Nanobody design against a Moorena DUF4351 domain-containing protein

Target, the DUF4351 domain-containing protein from Moorena: MQESVVYQRIIRQGLEQGKRNEVKLIIRLLNRRLGQINPQLQNQIEELSFDQLEDLGEALLDFETEVDLTNWLHQFRDK

Starting nanobody, numbered sequentially along the chain: QVQLVESVGGLVQPGDSLRLSCAASGPPYLIGHMAWFRQVPGKEREFVSHIRWNGDTNYADSVEGRFTISRDSAKRTVYLQMNTLAPEDTAAYYCAAGPGSDGRFPDPEYWDSWGQGTLVTVSS

The two are predicted to dock like this:
Amino acid sequence: MQESVVYQRIIRQGLEQGKRNEVKLIIRLLNRRLGQINPQLQNQIEELSFDQLEDLGEALLDFETEVDLTNWLHQFRDK
Amino acid sequence: QVQLVESVGGLVQPGDSLRLSCAASGPPYLIGHMAWFRQVPGKEREFVSHIRWNGDTNYADSVEGRFTISRDSAKRTVYLQMNTLAPEDTAAYYCAAGPGSDGRFPDPEYWDSWGQGTLVTVSS
Repeated sequence: MQESVVYQRIIRQGLEQGKRNEVKLIIRLLNRRLGQINPQLQNQIEELSFDQLEDLGEALLDFETEVDLTNWLHQFRDK
Repeated sequence: QVQLVESVGGLVQPGDSLRLSCAASGPPYLIGHMAWFRQVPGKEREFVSHIRWNGDTNYADSVEGRFTISRDSAKRTVYLQMNTLAPEDTAAYYCAAGPGSDGRFPDPEYWDSWGQGTLVTVSS
């Protein structure tokens, strides 16, 4: 039981670091694509799951303006 | 902004096959994921299958091995190949689309865009 808890903690820490790295990449790509995005949108992106960040990485190739990002993010947060 | 149009369903015999299609229109970033659900009157919509933009697929246990979801190369049309149909597969089938799901694709509440539904009847 306690070894399982420690093991789960180590796995979670590794997943969290991978997520932080992906967030940095996604924000960098968004800034290059759309210009500096506002901090509220950056905070929302930081709260996305790993899977959602991967989905955003694909979707951002189709963004033209910050409104497209806002529309995309609203699809998740209203649920 | 996203519109989904399902093909006409049908009346078939047990053991038959049927293929449904669903055409999507709208901004590509809003239709990155597509799915099929079904509904029997008096019950809530039930997850059937899901396909992600990268081609990953997921199936409800009740249909896995019999149904196959696929998507055309333009990612505008999703298909559901239904093999070995049984009376319990009788339902209205709905196409859904969205920008993504955080693993909650079986929950109908997470899908923003829906087709009109198409009836599939498997005679007993």

All structures and binding outcomes here are computed predictions, and none has been checked by experiment.

Round 1. The change is Leu30Asp, in the binder's CDR1. The parent sequence, meaning the best design so far, is the starting nanobody, which has no reliable placement on the target and so no contacts to assign to Leu30. The variant is predicted to underperform the parent sequence. It also lacks a reliable placement, so contacts cannot explain the drop.

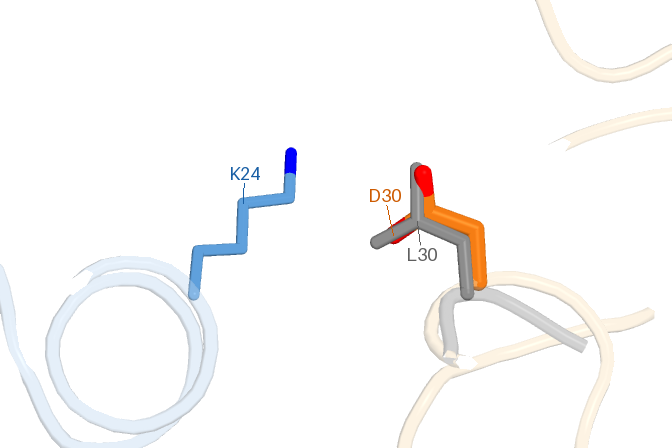
Leu30Asp near target Lys24, with the old binder laid onto the new pose, the old side chain in gray, the new one in orange and target residues in blue. Each close-up shows one of several predicted models, with close polar atoms joined by dashes; the text counts only contacts that most of the models share.

Round 2. Tyr29Glu replaces the neighboring CDR1 residue, which likewise has no known partner. If tested, it should come out behind the parent sequence. The binding position remains uncertain, and the starting sequence is kept.

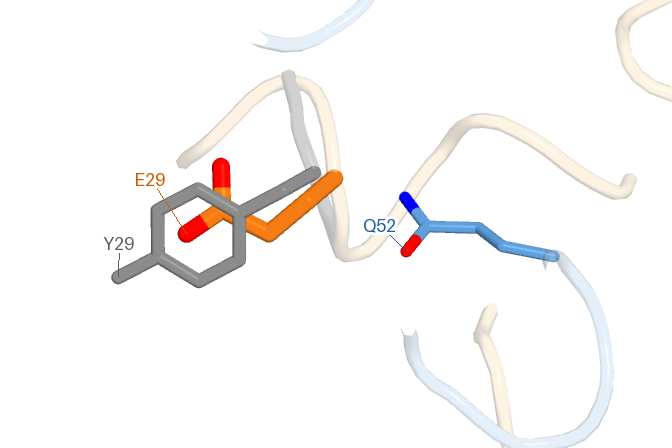
Tyr29Glu near target Gln52, with the old binder laid onto the new pose.

Round 3. Pro28Lys changes another CDR1 residue with no assignable contacts. With this change in place, the binder is predicted to bind much more tightly. The model now settles on a pose, in which Lys28 rests against target Asp62. A positive side chain may suit this acidic area, although no salt bridge appears. The variant becomes the parent sequence.

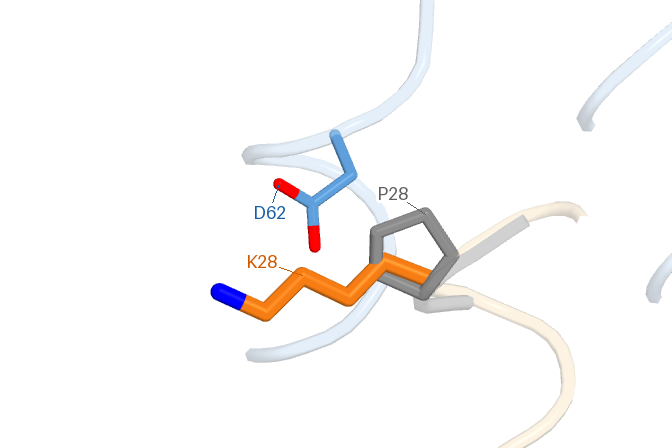
Pro28Lys with target Asp62.

Round 4. Arg52Tyr in CDR2 comes with Gly100Ile, Gly103Pro and Asp112Phe in CDR3. The binder's Arg52 forms salt bridges with target Glu54 and Asp55 and hydrogen bonds to the backbone of target Asp51. Gly100 grazes target Asp55 and Phe76, Gly103 has no steady partner, and Asp112 pairs with target Lys79. The variant is predicted to fall far short of the parent sequence. It has no dependable pose. Removing charge pairs in both loops is a plausible cause, but the changes cannot be separated here.

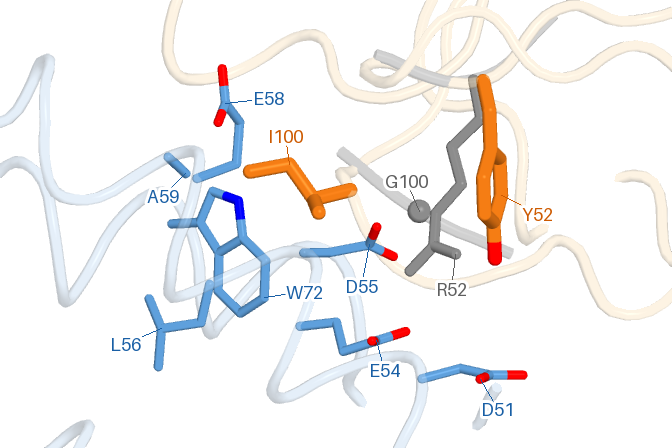
Gly100Ile and Arg52Tyr laid onto the earlier design's pose, among target residues including Asp51, Glu54, Asp55 and Trp72.

Round 5. Gly100Ile is made alone, at the CDR3 glycine that skims target Asp55 and Phe76. It should finish far behind the parent sequence. The pose again becomes uncertain, so this change suffices to disrupt the modelled interface. In this sequence, the loop may lack room for a branched side chain or need glycine's flexibility.

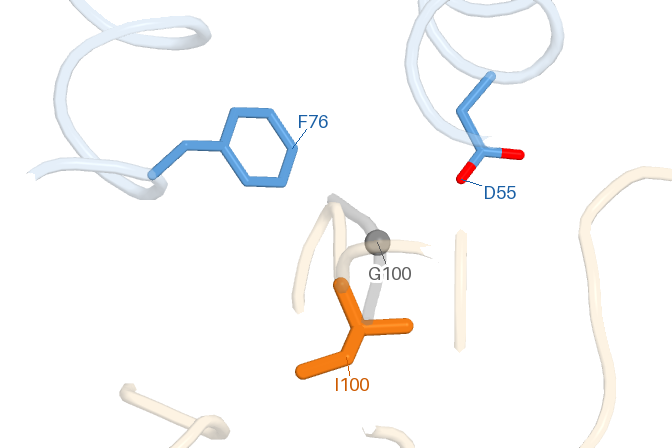
Gly100Ile with target Asp55 and Phe76.

Round 6. His33Asn alters a CDR1 residue that lies against target Asp55 and hydrogen bonds to it. With asparagine there, binding is predicted to be looser. The hydrogen bond survives, but the smaller side chain loses the packing. The binder's Arg52 gains a salt bridge to target Asp51, and Ser101 bonds to target Asp55, while Pro99 and Asp102 leave target Trp72 and Gln52, respectively. The new polar contacts apparently fail to offset the lost fit.

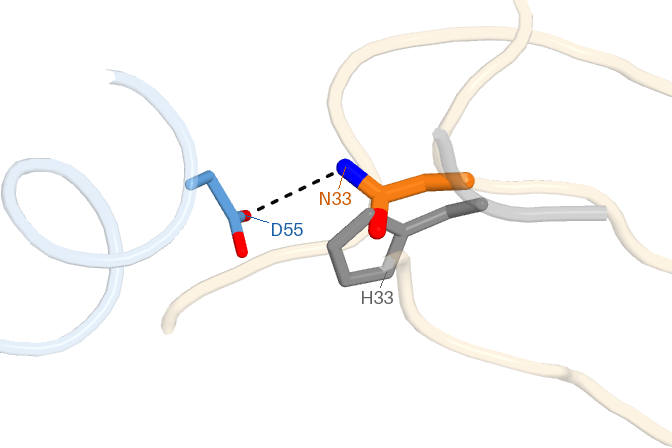
His33Asn with target Asp55.

Round 7. The changes are Leu30Glu, Trp53Arg, Asp102Ile and Asp112Ala. Leu30 touches target Gln75, and Trp53 in CDR2 covers target Glu54, Asp55 and Glu58, hydrogen bonding to Asp55. Asp102 bonds to target Ser49 and touches Gln52, close to the like charge of Asp51. Asp112 pairs with target Lys79. The variant is predicted to do far worse than the parent sequence. Arg53 forms a salt bridge with target Asp55 and Ile102 reaches target Phe76, but Glu30 and Ala112 hold no steady contacts. The binder's Tyr29 also loses its hold on target Ala59 and Trp72 at the side and backbone contacts it had, and Arg52 loses its bridge to Asp55. Together these losses probably outweigh the gains.

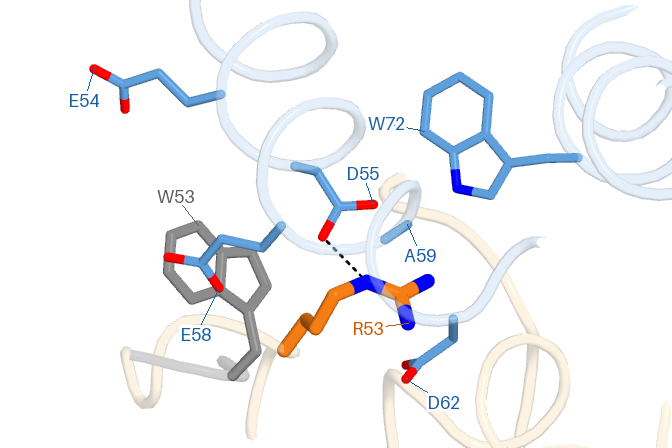
Trp53Arg among target residues including Glu54, Asp55, Glu58 and Ala59.

Round 8. Leu30Met, Trp53Arg, Gly100Ile and Glu109Ser are combined. Leu30 meets target Gln75, Trp53 covers the target's acidic patch around Asp55, Gly100 grazes target Asp55 and Phe76, and Glu109 in CDR3 brushes target Lys79. If tested, the variant should come out ahead of the parent sequence. Met30 and Ser109 keep their predecessors' contacts. Arg53 bridges to target Asp55 and lies along Glu58 and Ala59, while Ile100 fits against target Asp51, Gln52, Asp55 and Phe76. The binder's Tyr29 trades its target Ala59 contact and a backbone bond to Trp72 for contact with Asn71, and Arg52 loses its bond to the Asp51 backbone. Since Gly100Ile is harmful alone, its effect depends on its companions, and replacing the bulky Trp53 may make room for it. No single change can take the credit, and all four enter the parent sequence.

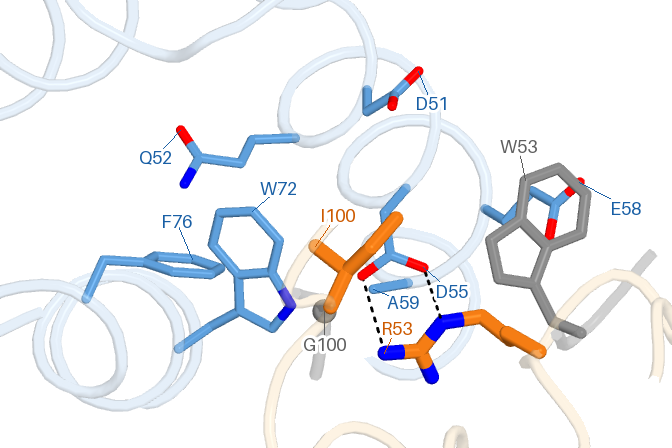
Trp53Arg and Gly100Ile with target residues including Asp51, Gln52, Asp55, Glu58 and Phe76.

Round 9. The changes are Tyr29Arg, Arg53Lys, Ile100Met and Asp102Glu. Tyr29 nestles among target Phe63, Asp68, Asn71 and Trp72, hydrogen bonding to Asp68. Arg53 pairs with target Asp55, Ile100 sits between target Asp51 and Phe76, and Asp102 touches target Asp51. Once these changes are in, the binder is expected to bind far more loosely. No reliable pose remains. Arginine in an aromatic pocket is the most drastic swap, but the milder ones may contribute.

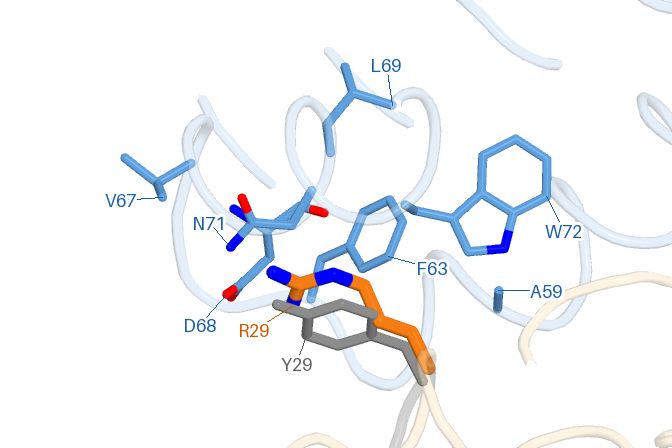
Tyr29Arg laid onto the earlier design's pose, among target residues including Phe63, Asp68, Asn71 and Trp72.

Round 10. Tyr29Trp, Met30Leu, His33Lys and Arg104Gln are made together. Tyr29 occupies the target's Phe63 and Trp72 pocket, Met30 touches target Gln75, His33 bonds to target Asp55, and Arg104 in CDR3 has no steady partner. The variant is predicted to underperform the parent sequence by a wide margin. Trp29 stays in the pocket and adds target Ala59, Asp62 and a backbone bond to Trp72, but gives up the Asn71 contact and Asp68 hydrogen bond. Leu30 still touches target Gln75, while Lys33 and Gln104 engage nothing. Elsewhere, Arg52 gains a bridge to target Asp51 and Ile100 leaves target Phe76. The larger ring may seat the loop less well, though its effect is not isolated.

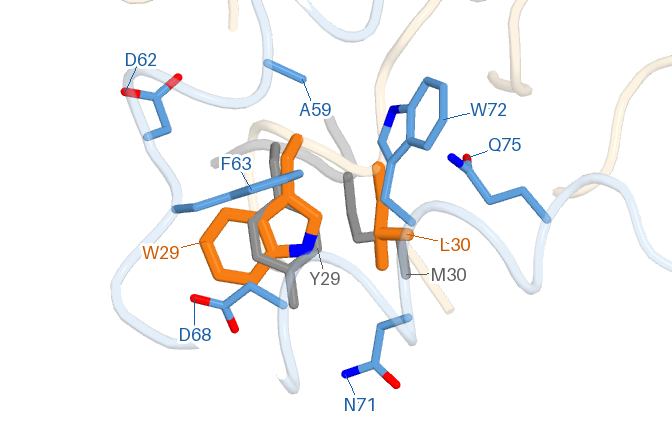
Tyr29Trp and Met30Leu with target residues including Phe63, Asp68, Trp72 and Gln75.

Round 11. Tyr29Ser alone changes the residue held among target Phe63, Asp68, Asn71 and Trp72. It should land far behind the parent sequence. Ser29 touches only target Phe63. Serine has a hydroxyl too, but it is probably too short to fill the pocket or reach Asp68.

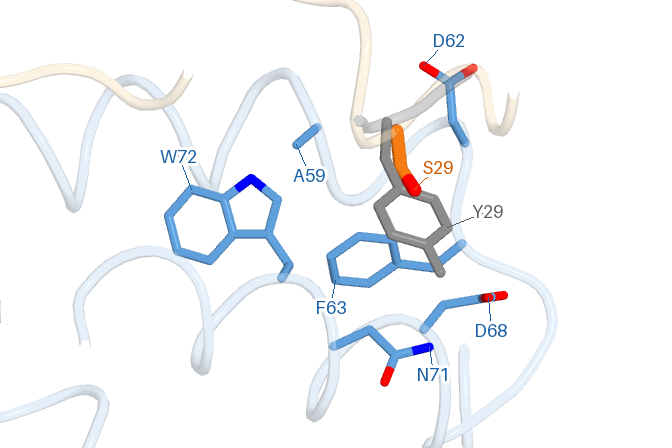
Tyr29Ser among target residues including Phe63, Asp68, Asn71 and Trp72.

Round 12. Tyr110Ser changes a CDR3 residue that leans on target Lys79. With serine in place, predicted binding is weaker. Ser110 has no lasting contact, and the binder's Ile100 slips off target Phe76. The ring probably offers a surface for the lysine's long side chain and helps position CDR3.

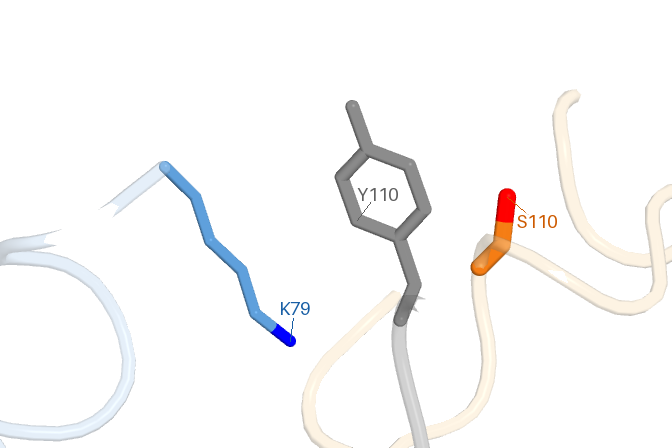
Tyr110Ser with target Lys79.

Round 13. Lys28Pro restores the original residue where Lys28 rests against target Asp62. The variant is predicted to outperform the parent sequence. Pro28 keeps that contact. The binder's Arg52 gains packing and a salt bridge with target Asp51, and Asn54 bonds to target Glu54, although His33 leaves target Asp55 and Ile100 leaves target Phe76. Lysine's benefit in round 3 therefore depends on the surrounding sequence. With the round 8 changes present, proline's rigidity may shape CDR1 more favorably. This variant becomes the parent sequence.

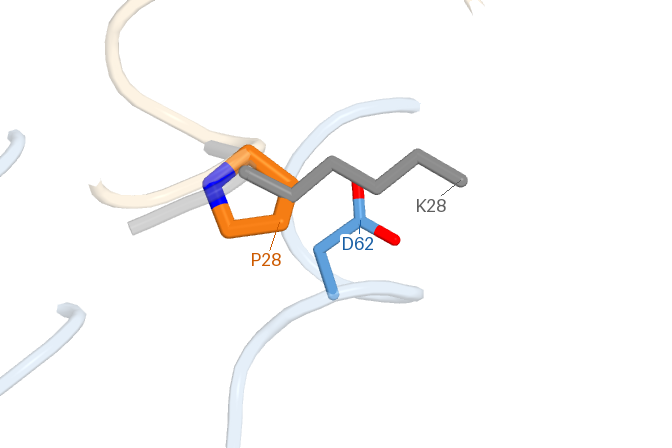
Lys28Pro with target Asp62.

Round 14. The changes are Tyr29Arg, Arg52Tyr, Ile100Arg and Asp102Gln. Tyr29 fills the target's aromatic pocket, now bonding to both Asp68 and Asn71, and Arg52 pairs with target Asp51. Ile100 lies against target Asp51, Gln52 and Asp55, with a backbone bond to Gln52, and Asp102 bonds to target Ser49. If tested, the variant should trail the parent sequence badly. The model cannot place it with confidence. Arginines added near acidic residues seem unable to replace so many fitted contacts.

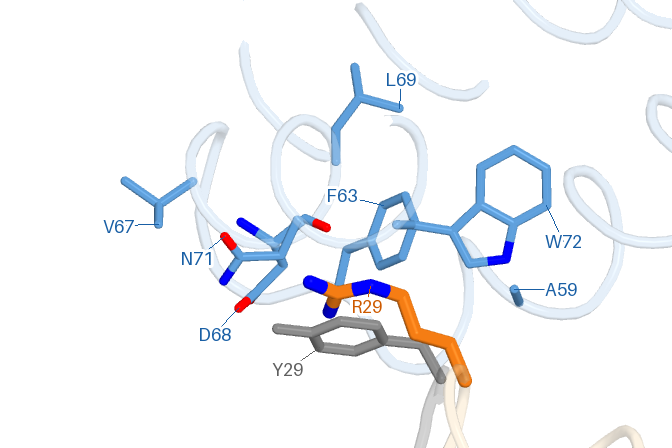
Tyr29Arg laid onto the earlier design's pose, among target residues including Phe63, Asp68, Asn71 and Trp72.

Round 15. Tyr29Phe, Arg52Tyr, Asn54Arg and Gly98Phe are combined. Tyr29 bonds to target Asp68 and Asn71, Arg52 pairs with target Asp51, Asn54 bonds to target Glu54, and Gly98 in CDR3 brushes target Gln75. With these changes, the binder is expected to bind much more loosely. Its pose is unresolved. Losing Tyr29's hydroxyl, losing Arg52's charge and adding bulk at position 98 could each contribute.

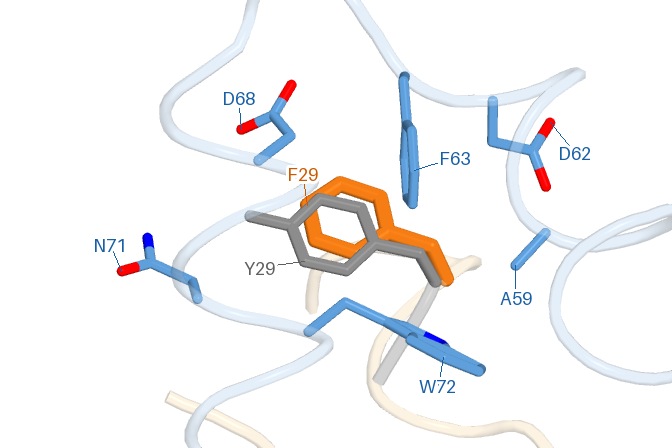
Tyr29Phe among target residues including Phe63, Asp68, Asn71 and Trp72.

Round 16. The changes are Met30Ala, Gly98Ile, Ile100Met and Asp112Val. Met30 rests on target Gln75, which Gly98 grazes. Ile100 meets target Asp51, Gln52 and Asp55, and Asp112 pairs with target Lys79. The variant is predicted to perform far below the parent sequence. The pose shifts, with Ile98 against target Phe76 and Met100 reaching target Leu48, Gln52, Trp72 and Phe76, while Ala30 and Val112 make only glancing contact. The binder's His33 returns to target Asp55, but Asn54 and Asp102 lose their hydrogen bonds and Pro99 leaves target Phe76. The extra hydrophobic contact apparently does not repay these losses and that of the Lys79 salt bridge.

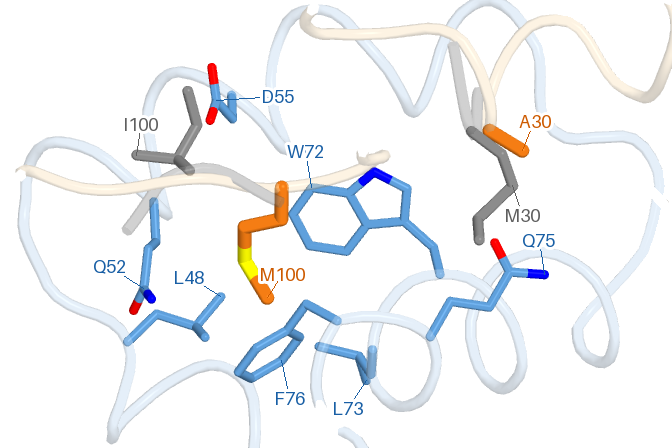
Ile100Met and Met30Ala with target residues including Leu48, Gln52, Trp72, Gln75 and Phe76.

Round 17. Arg53Asn changes the CDR2 residue that bridges to target Asp55 and lies along Glu58 and Ala59. It should come out far behind the parent sequence. No trustworthy pose is left. Asparagine is short and neutral, so it probably supplies neither arginine's charge pairing nor the broad coverage that arginine and tryptophan both give.

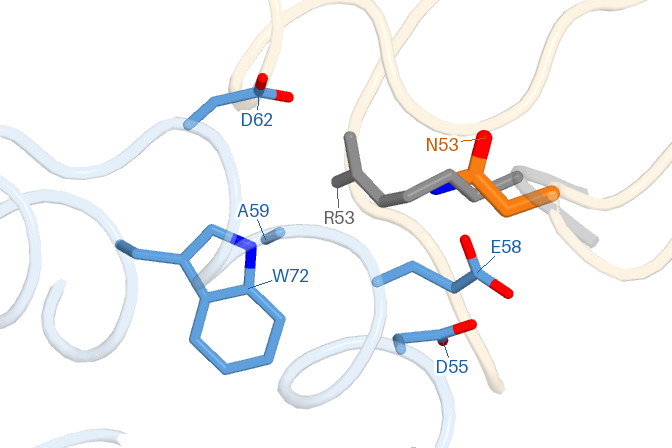
Arg53Asn with target residues including Asp55, Glu58 and Ala59.

The best design overall comes from round 13 and differs from the start by Leu30Met, Trp53Arg, Gly100Ile and Glu109Ser. It has a confidently modelled interface and is predicted to bind far better than the starting nanobody.

Final sequence: QVQLVESVGGLVQPGDSLRLSCAASGPPYMIGHMAWFRQVPGKEREFVSHIRRNGDTNYADSVEGRFTISRDSAKRTVYLQMNTLAPEDTAAYYCAAGPISDGRFPDPSYWDSWGQGTLVTVSS

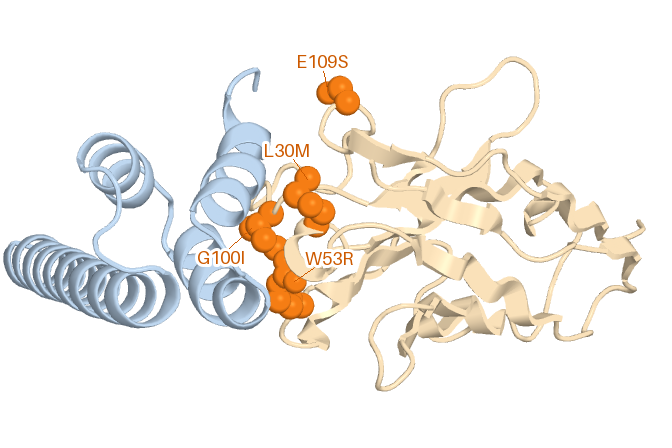
The final complex, with the target in pale blue, the binder in pale orange and the side chains that differ from the start as orange spheres.

The predictions favor a binder that engages both the target's aromatic pocket and its acidic helical face. The pocket formed by target Phe63, Asp68, Asn71 and Trp72 suits tyrosine at binder position 29, with a ring to fill it and a hydroxyl for hydrogen bonding. The acidic face suits arginines at binder positions 52 and 53, paired with target Asp51 and Asp55, alongside Asn54 bonding to target Glu54. In CDR3, Ile100 fits against target Asp51, Gln52 and Asp55, though it is favored only in company with the other round 8 changes. Target Lys79 suits an aromatic residue at binder position 110 and an acid at 112. Supporting contacts run from the binder's Pro28 to target Asp62, Met30 to Gln75, Pro99 to Gln75 and Phe76, and Asp102 to Ser49.

The predictions most clearly disfavor shrinking the binder's Tyr29, Arg53 or Tyr110, each of which is costly as a single change. Variants that replace Arg52 or Asp112, or add bulk at Gly98, also fare poorly, although those changes never appear alone. Positions 28 and 100 show that the same residue can help or harm depending on the rest of the binder, so each needs to be judged again when the parent sequence changes.